Designing a minibinder against nitrogen regulatory protein P-II 1

Target sequence (P-II 1, from Pseudomonadota): MKEIKAIIQPKRLERIRDAFRNLPGFPGMTILKVQGCSGHQGLERHNSLRAELTEFSDKVRLEIVTPDEHVTEIVKLIHQHAYSGKQGDGLLWVTEVGEVHRLSLPPN

Starting binder, 81 residues: HLTLKEKGRLFAERLIEMVEEAGEAGIIKPYEPKDFFYTPGIGEATVLFEDEDGNEVVVRQRVDDFDKADYHIRKIIKQLQ

The two are predicted to dock like this:
């Protein structure tokens, strides 16, 4: 099991939700409020984080716990819908998850 | 009274300073912080660093109080060692 974490622009959230609605077996996601900034500006411009501090803004964080075999597909889907090639498209990283228990299953 | 965003921005400024100083002192290899994000609901700072070769590392650090910036940033620097 892995956890996929992504920080995206708020305006991208609805299109990502729509894409996941059509994904068979999608395990669901947690949405968190974030604030911050990025020094990344796509391929054509390079700024430092220091230069971008005045653009400190609200973001959205997604967290998705998923079987390993679905990670590549979910990462690609998030990337496709978050991408604009402009500054502040976001950041995605993946972490290992140990035991996972579905609380909808009987406790015994 | 500073807002959470204003405190976060000051924290990020101090982070940039202390990481640069630590690299110059040889405590860590030279890293450039590229992204800074804070998730208030879980008290977590997420920082993307890039080394001189362009390799990227994500550091996650619990930050309970932006007014204790040096304390929390020293923990971030320790993760880069």
């Amino acid at each position: 099991m892995k956890e996929i974490k992504a920080i995206i622009q708020p305006k991208r959230l609805e299109r990502i939700r729509d894409a996941f609605r059509n994904l068979p077996g999608f395990p669901g996601m947690t949405i968190l409020k974030v604030q911050g900034c990025s020094g990344h500006q796509g391929l054509e411009r390079h700024n430092s984080l220091r230069a971008e501090l005045t653009e400190f803004s609200d973001k959205v964080r997604l967290e998705i716990v998923t079987p390993d075999e679905h990670v590549t597909e979910i990462v690609k889907l998030i990337h496709q819908h978050a991408y604009s090639g402009k500054q502040g498209d976001g950041l995605l990283w993946v972490t290992e998850v140990g035991e996972v228990h579905r609380l909808s299953l009987p406790p015994n | 009274h500073l807002t959470l965003k204003e405190k976060g921005r000051l924290f990020a400024e101090r982070l940039i300073e202390m990481v640069e100083e630590a690299g110059e002192a040889g405590i860590i290899k030279p890293y450039e912080p590229k992204d800074f994000f804070y998730t208030p609901g879980i008290g977590e700072a997420t920082v993307l660093f890039e080394d001189e070769d362009g390799n990227e590392v994500v550091v996650r650090q619990r930050v309970d109080d932006f007014d204790k910036a040096d304390y929390h940033i020293r923990k971030i620097i320790k993760q880069l060692q």

The site centred on target residues Gln35 to Gly39, which paired backbone to backbone with the binder's first strand. On one side, the binder's first helix lay against target Leu49, Arg50, Leu53 and Phe56. On the other, its sheet covered target Ile7, Val34, Leu91 and Trp93, near the target's positively charged Lys5 and Arg61.

All structures and effects on binding were computed, not measured experimentally. Each variant was built from and compared with the parent, meaning the best design up to that point.

1. D35E, I42V and E44H together ranked far worse than the starting design. In the parent, binder Asp35 hydrogen-bonded to target Ser38 and His40, binder Glu44 formed a salt bridge with target Arg61, and binder Ile42 only grazed the surface. The variant could not be placed reliably, so its contacts are unknown. Lengthening one acid and removing the other may have disturbed both polar anchors.

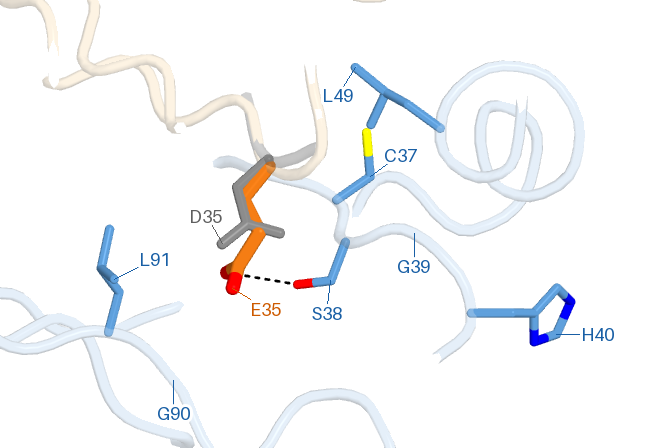
D35E near target Ser38, Gly39 and His40, with the old side chain gray, the new one orange and target residues blue. Throughout, dashed lines are the polar contacts of just the one model drawn; only those that persist from model to model count as bonds in the text.

2. F37S with Y38W was predicted to diminish binding greatly. Binder Phe37 had rested in a largely hydrophobic patch including target Ile7, Val34 and Leu91, while binder Tyr38 bonded to target Gln35 through the backbone. No dependable complex emerged. Serine is probably too small and polar for that patch, though the tryptophan may also have contributed.

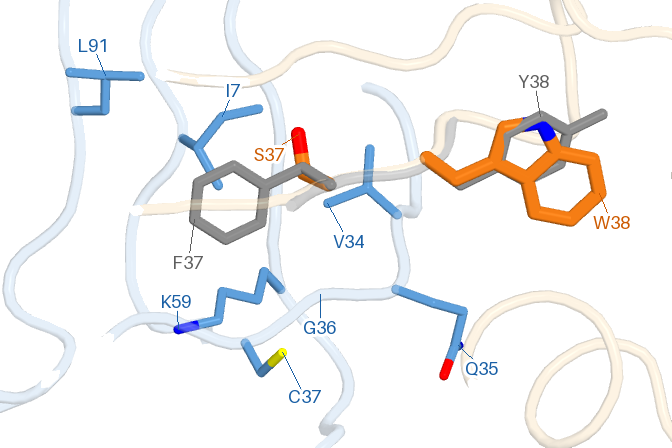
F37S and Y38W with target Ile7, Val34, Gln35 and Leu91.

3. With P33L and T46V, predicted affinity rose, and this variant became the parent. Both strand positions kept their partners: binder residue 33 touched target Leu49, and binder residue 46 touched target Trp93. Valine replaces threonine's hydroxyl with a methyl, plausibly suiting the indole ring, while leucine offers a larger nonpolar surface. Either could have outweighed the losses elsewhere, including binder Thr39's hydrogen bond to target Arg61.

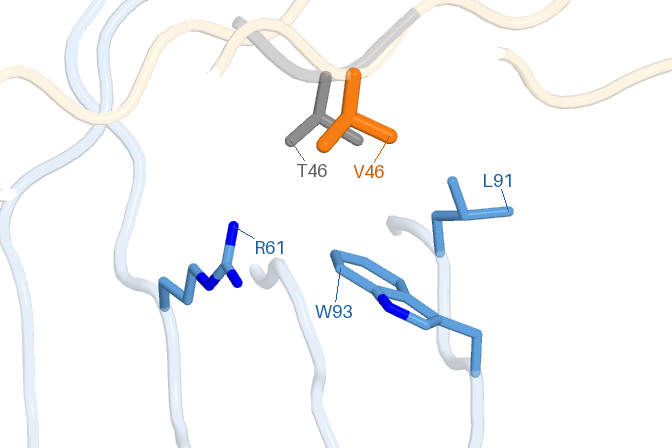
T46V with target Arg61, Leu91 and Trp93.

4. The predicted effect of R9A and F37Y was negative. On the binder's helix, Ala9 hardly reached target Leu53, where arginine had packed, and binder Glu13 lost that contact too. Binder Tyr37 kept the phenylalanine's partners, target Ile7, Val34 and Lys59. Thinner helix packing could explain the result, as could a hydroxyl in mostly nonpolar surroundings.

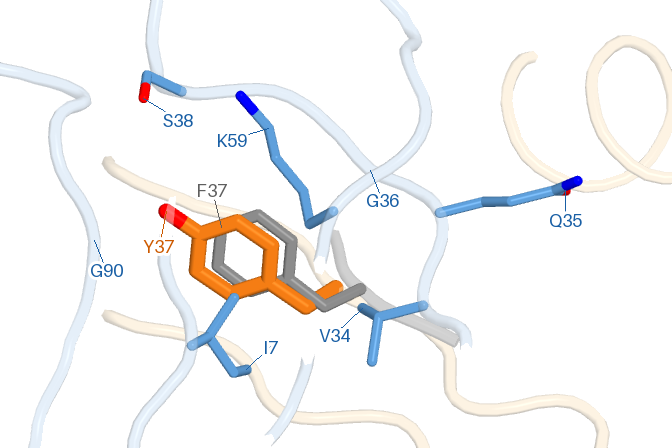
F37Y with target Ile7, Val34 and Lys59.

5. R9K plus F36E ranked far worse. Binder Arg9 had touched target Leu53, and binder Phe36 had paired its backbone with target Cys37 while leaning on target Phe56. The variant's position was too uncertain to interpret, but putting a charge against that aromatic ring seems a likely cost.

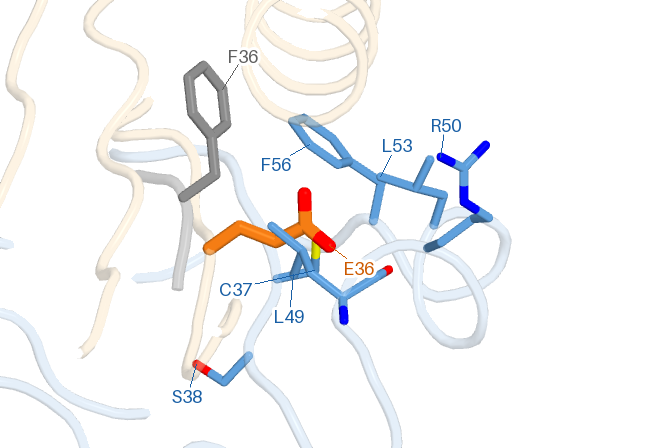
F36E overlaid on the parent's pose, with target Cys37, Leu49, Leu53 and Phe56.

6. After L33R, D35I and F36L, predicted affinity fell sharply. These first-strand binder positions had contacted target Leu49, Ser38 and Phe56, respectively, and no trustworthy arrangement was found for their replacements. Possible causes include a charge beside a leucine, a missing hydrogen-bond acceptor and the loss of an aromatic ring.

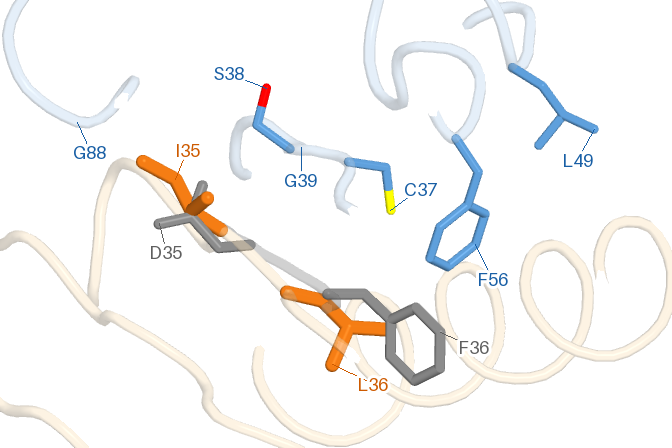
F36L and D35I with target Cys37, Ser38, Leu49 and Phe56.

7. E32Y and R60E were predicted to boost binding, and both were carried forward. On the binder's third strand, Arg60 had sat close to the like-charged target Lys5. Its replacement formed salt bridges with target Lys5 and Arg61 and a hydrogen bond to target Trp93. Binder Tyr32 reached target His46, where the glutamate had made little contact, and binder Leu48 and Val58 gained packing. Turning repulsion into attraction is a persuasive explanation, although neither change was tested alone.

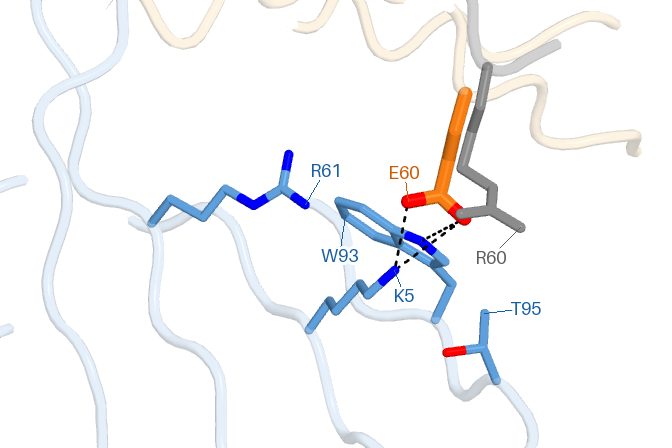
R60E with target Lys5, Arg61, Trp93 and Thr95.

8. G8L, K34M and G43K ranked better and gave the next parent. Binder Leu8 settled against target Gln35 and Phe56, which glycine had scarcely reached. Binder Met34 kept the backbone bond to target Gly39 and added packing with target Arg45 and His46, perhaps because a neutral chain approaches arginine more easily than lysine does. Binder Lys43, like the glycine before it, made no lasting contact. Binder Lys5 traded its salt bridge with target Asp58 for a bond to the backbone of target Phe56.

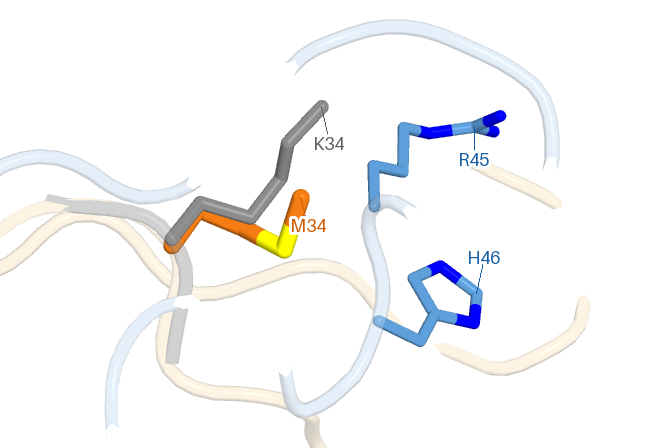
K34M with target Arg45 and His46.

9. For R9K, D35Q and F36G, the predicted effect was negative. Binder Lys9 lost arginine's packing with target Leu53 and Thr54, and binder Gln35 touched target Ser38 without the former hydrogen bond. Binder Gly36 still paired with target Cys37 but had no side chain to offer target Phe56. Strand pairing apparently could not make up for the missing side-chain contacts.

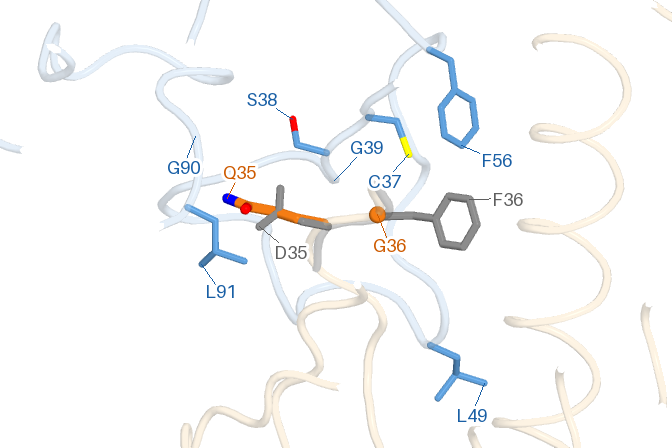
F36G and D35Q with target Cys37, Ser38 and Phe56.

10. E44K with E60A was predicted to diminish binding. Both binder glutamates had formed salt bridges with target Arg61, and Glu60 had also engaged target Lys5 and Trp93. Neither replacement held a stable contact, which supports the idea that this basic patch favors acidic partners.

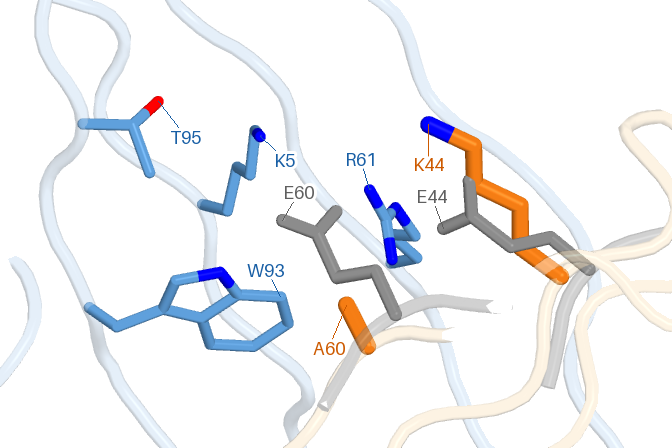
E60A and E44K with target Lys5, Arg61 and Trp93.

11. The I16Y, Y32H and Y38S variant ranked worse. Binder Tyr16 still touched target Arg50, and binder Ser38 retained the backbone bond to target Gln35. However, binder His32 lost the tyrosine's contact with target His46, and binder Ala12 came away from target Leu53. Those losses may account for the drop, along with serine's weaker preference for strands.

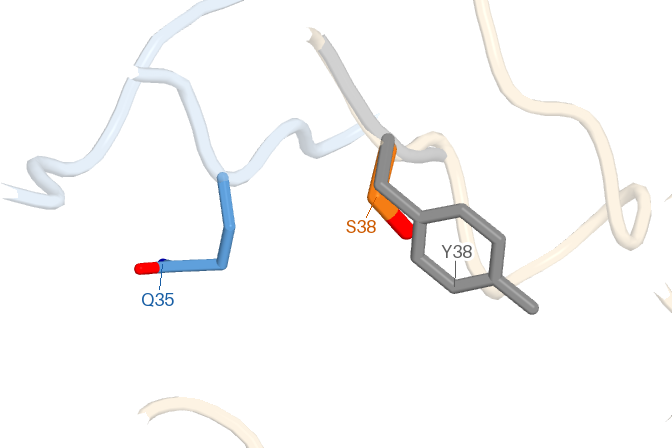
Y38S with target Gln35.

12. With L8F, L33E and P40E, predicted affinity fell steeply. Binder Phe8 added target Gly36 to the leucine's contacts, and binder Glu40, in a previously peripheral loop position, hydrogen-bonded to target Lys33 and Gln35. But the binder shifted: its residue 33 left target Leu49 for His40, its Lys5 released target Phe56, and its Arg9 released target Leu53. The new contacts may have come at the expense of a better overall fit.

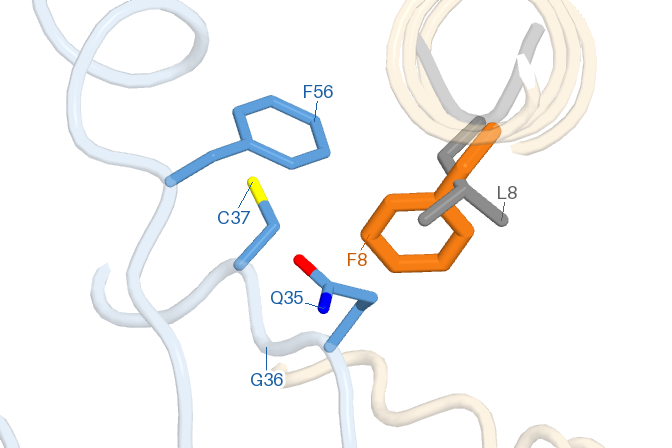
L8F with target Gln35, Gly36 and Phe56.

13. L8V, F36W and I42L had a strongly negative predicted effect. Binder Val8 kept target Phe56 but lost Gln35, and binder Lys5 lost its hold on target Phe56. Binder Trp36 retained the old contacts and added packing with target Cys37, while binder Leu42 moved closer to target Leu32. Altered packing around target Phe56 may be responsible, but the contacts hardly explain so large a drop.

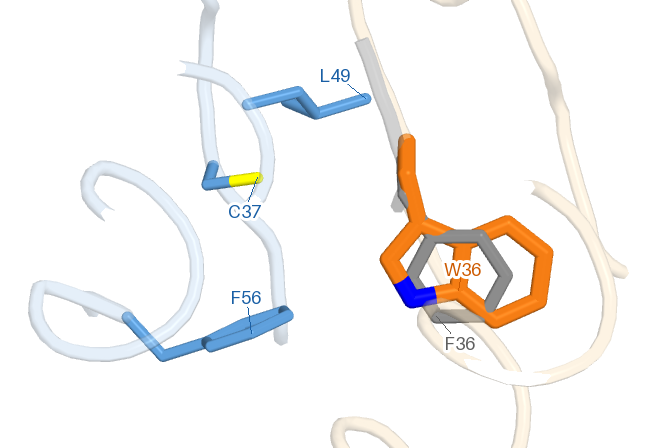
F36W with target Cys37, Leu49 and Phe56.

14. L33P and M34I left predicted affinity about the same, so the parent stayed. Binder Pro33 touched target Leu49 as leucine had. Binder Ile34 kept target Gly39 and Arg45 but not His46, and binder Ile16 gained target Leu49. Tolerance of the original proline hints that T46V mattered more in variant 3, without proving it.

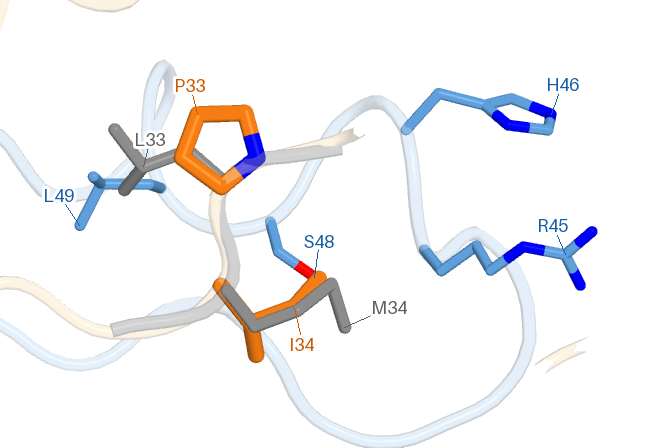
M34I and L33P with target Arg45, His46 and Leu49.

15. The variant carrying Y32W, I42Q and V58W was predicted to bind worse. Binder Trp32 stayed on target His46, and binder Gln42 gained packing with target Leu32 and a hydrogen bond to Glu63. However, binder Trp58 lost the valine's contact with target Trp93, and binder Phe37 and Leu48 both left target Leu91. The extra bulk may have disrupted the fit of the sheet.

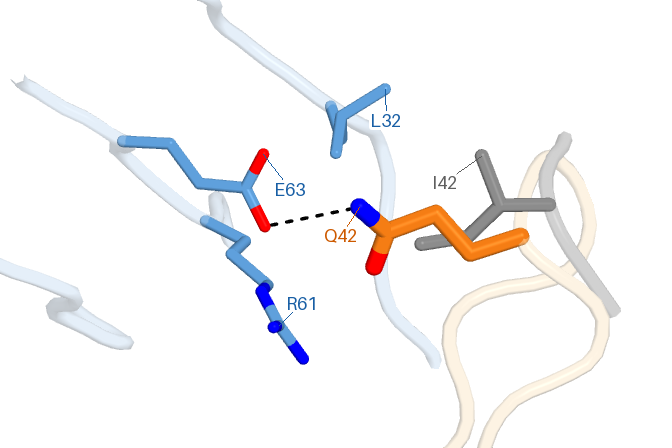
I42Q with target Leu32, Arg61 and Glu63.

16. R9E and D35V ranked far worse. Binder Glu9 touched target Thr54 and Phe56 but no longer Leu53, which binder Ala12 and Glu13 also lost, although binder Ile16 gained it. Binder Val35 lay against target Ser38 without the aspartate's hydrogen bond, and binder Tyr32 left target His46. Both helix and strand may therefore have been less well seated.

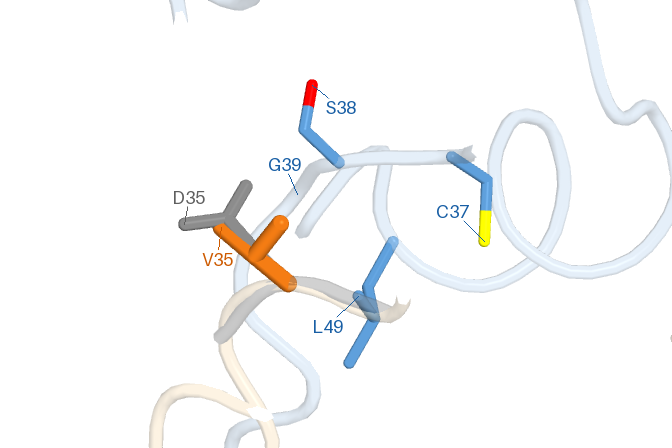
D35V with target Cys37, Ser38 and Gly39.

17. K5R with E50F had an essentially neutral predicted effect and was not kept. Binder Arg5 preserved the lysine's contacts with target Phe56, adding a hydrogen bond to target Gln35 and a salt bridge with Asp58. On the second strand, binder Phe50 gave up the glutamate's salt bridge with target Arg45 and hydrogen bond to His46. The gains and losses may have cancelled.

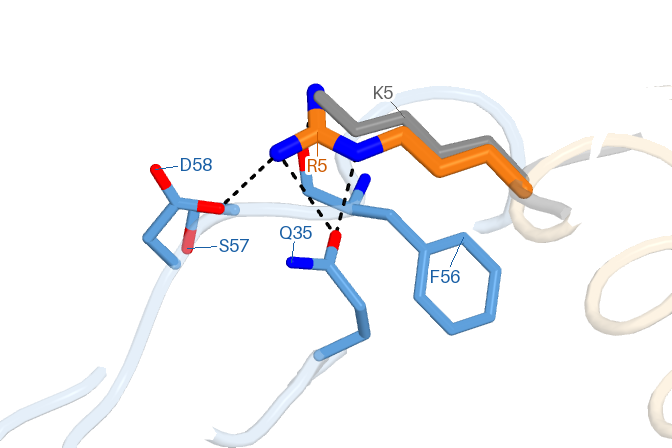
K5R with target Gln35, Phe56 and Asp58.

The best design overall was variant 8, which carried G8L, E32Y, P33L, K34M, G43K, T46V and R60E. It ranked far better than the start, and its interface was predicted with confidence.

Final sequence: HLTLKEKLRLFAERLIEMVEEAGEAGIIKPYYLMDFFYTPGIKEAVVLFEDEDGNEVVVEQRVDDFDKADYHIRKIIKQLQ

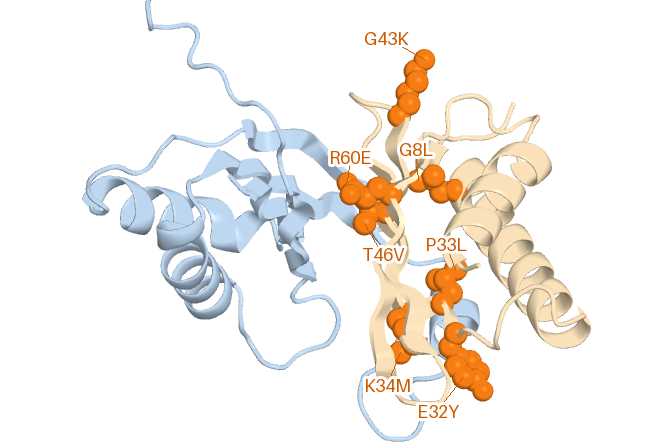
The final complex, with the target pale blue, the binder pale orange and side chains that differ from the start as orange spheres.

For this target, the predictions favor a binder strand that pairs through residues 34, 36 and 38 with target Gly39, Cys37 and Gln35. Along it, they favor Asp35 to hydrogen-bond with target Ser38, Phe36 against target Phe56, and Phe37 over target Ile7, Val34 and Leu91. Every variant altering one of these three ranked worse, though always alongside other changes. Tyrosine at binder position 32 and nonpolar residues at 33 and 34 suited the target's Arg45 to Leu49 stretch.

On the binder's helix, the preferred set was Leu8 and a basic residue 5 at target Phe56, Arg9, Ala12 and Glu13 around target Leu53, and Ile16 and Glu20 at target Arg50. On its sheet, the predictions favor modest aliphatic side chains at 46, 48 and 58 over target Leu91 and Trp93, with glutamates at 44 and 60 facing the patch formed by target Lys5 and Arg61. They argue against positive charge opposite that patch, charged residues at binder positions 33 and 36, and extra bulk at 8, 36 or 58, even when a variant gains contacts elsewhere.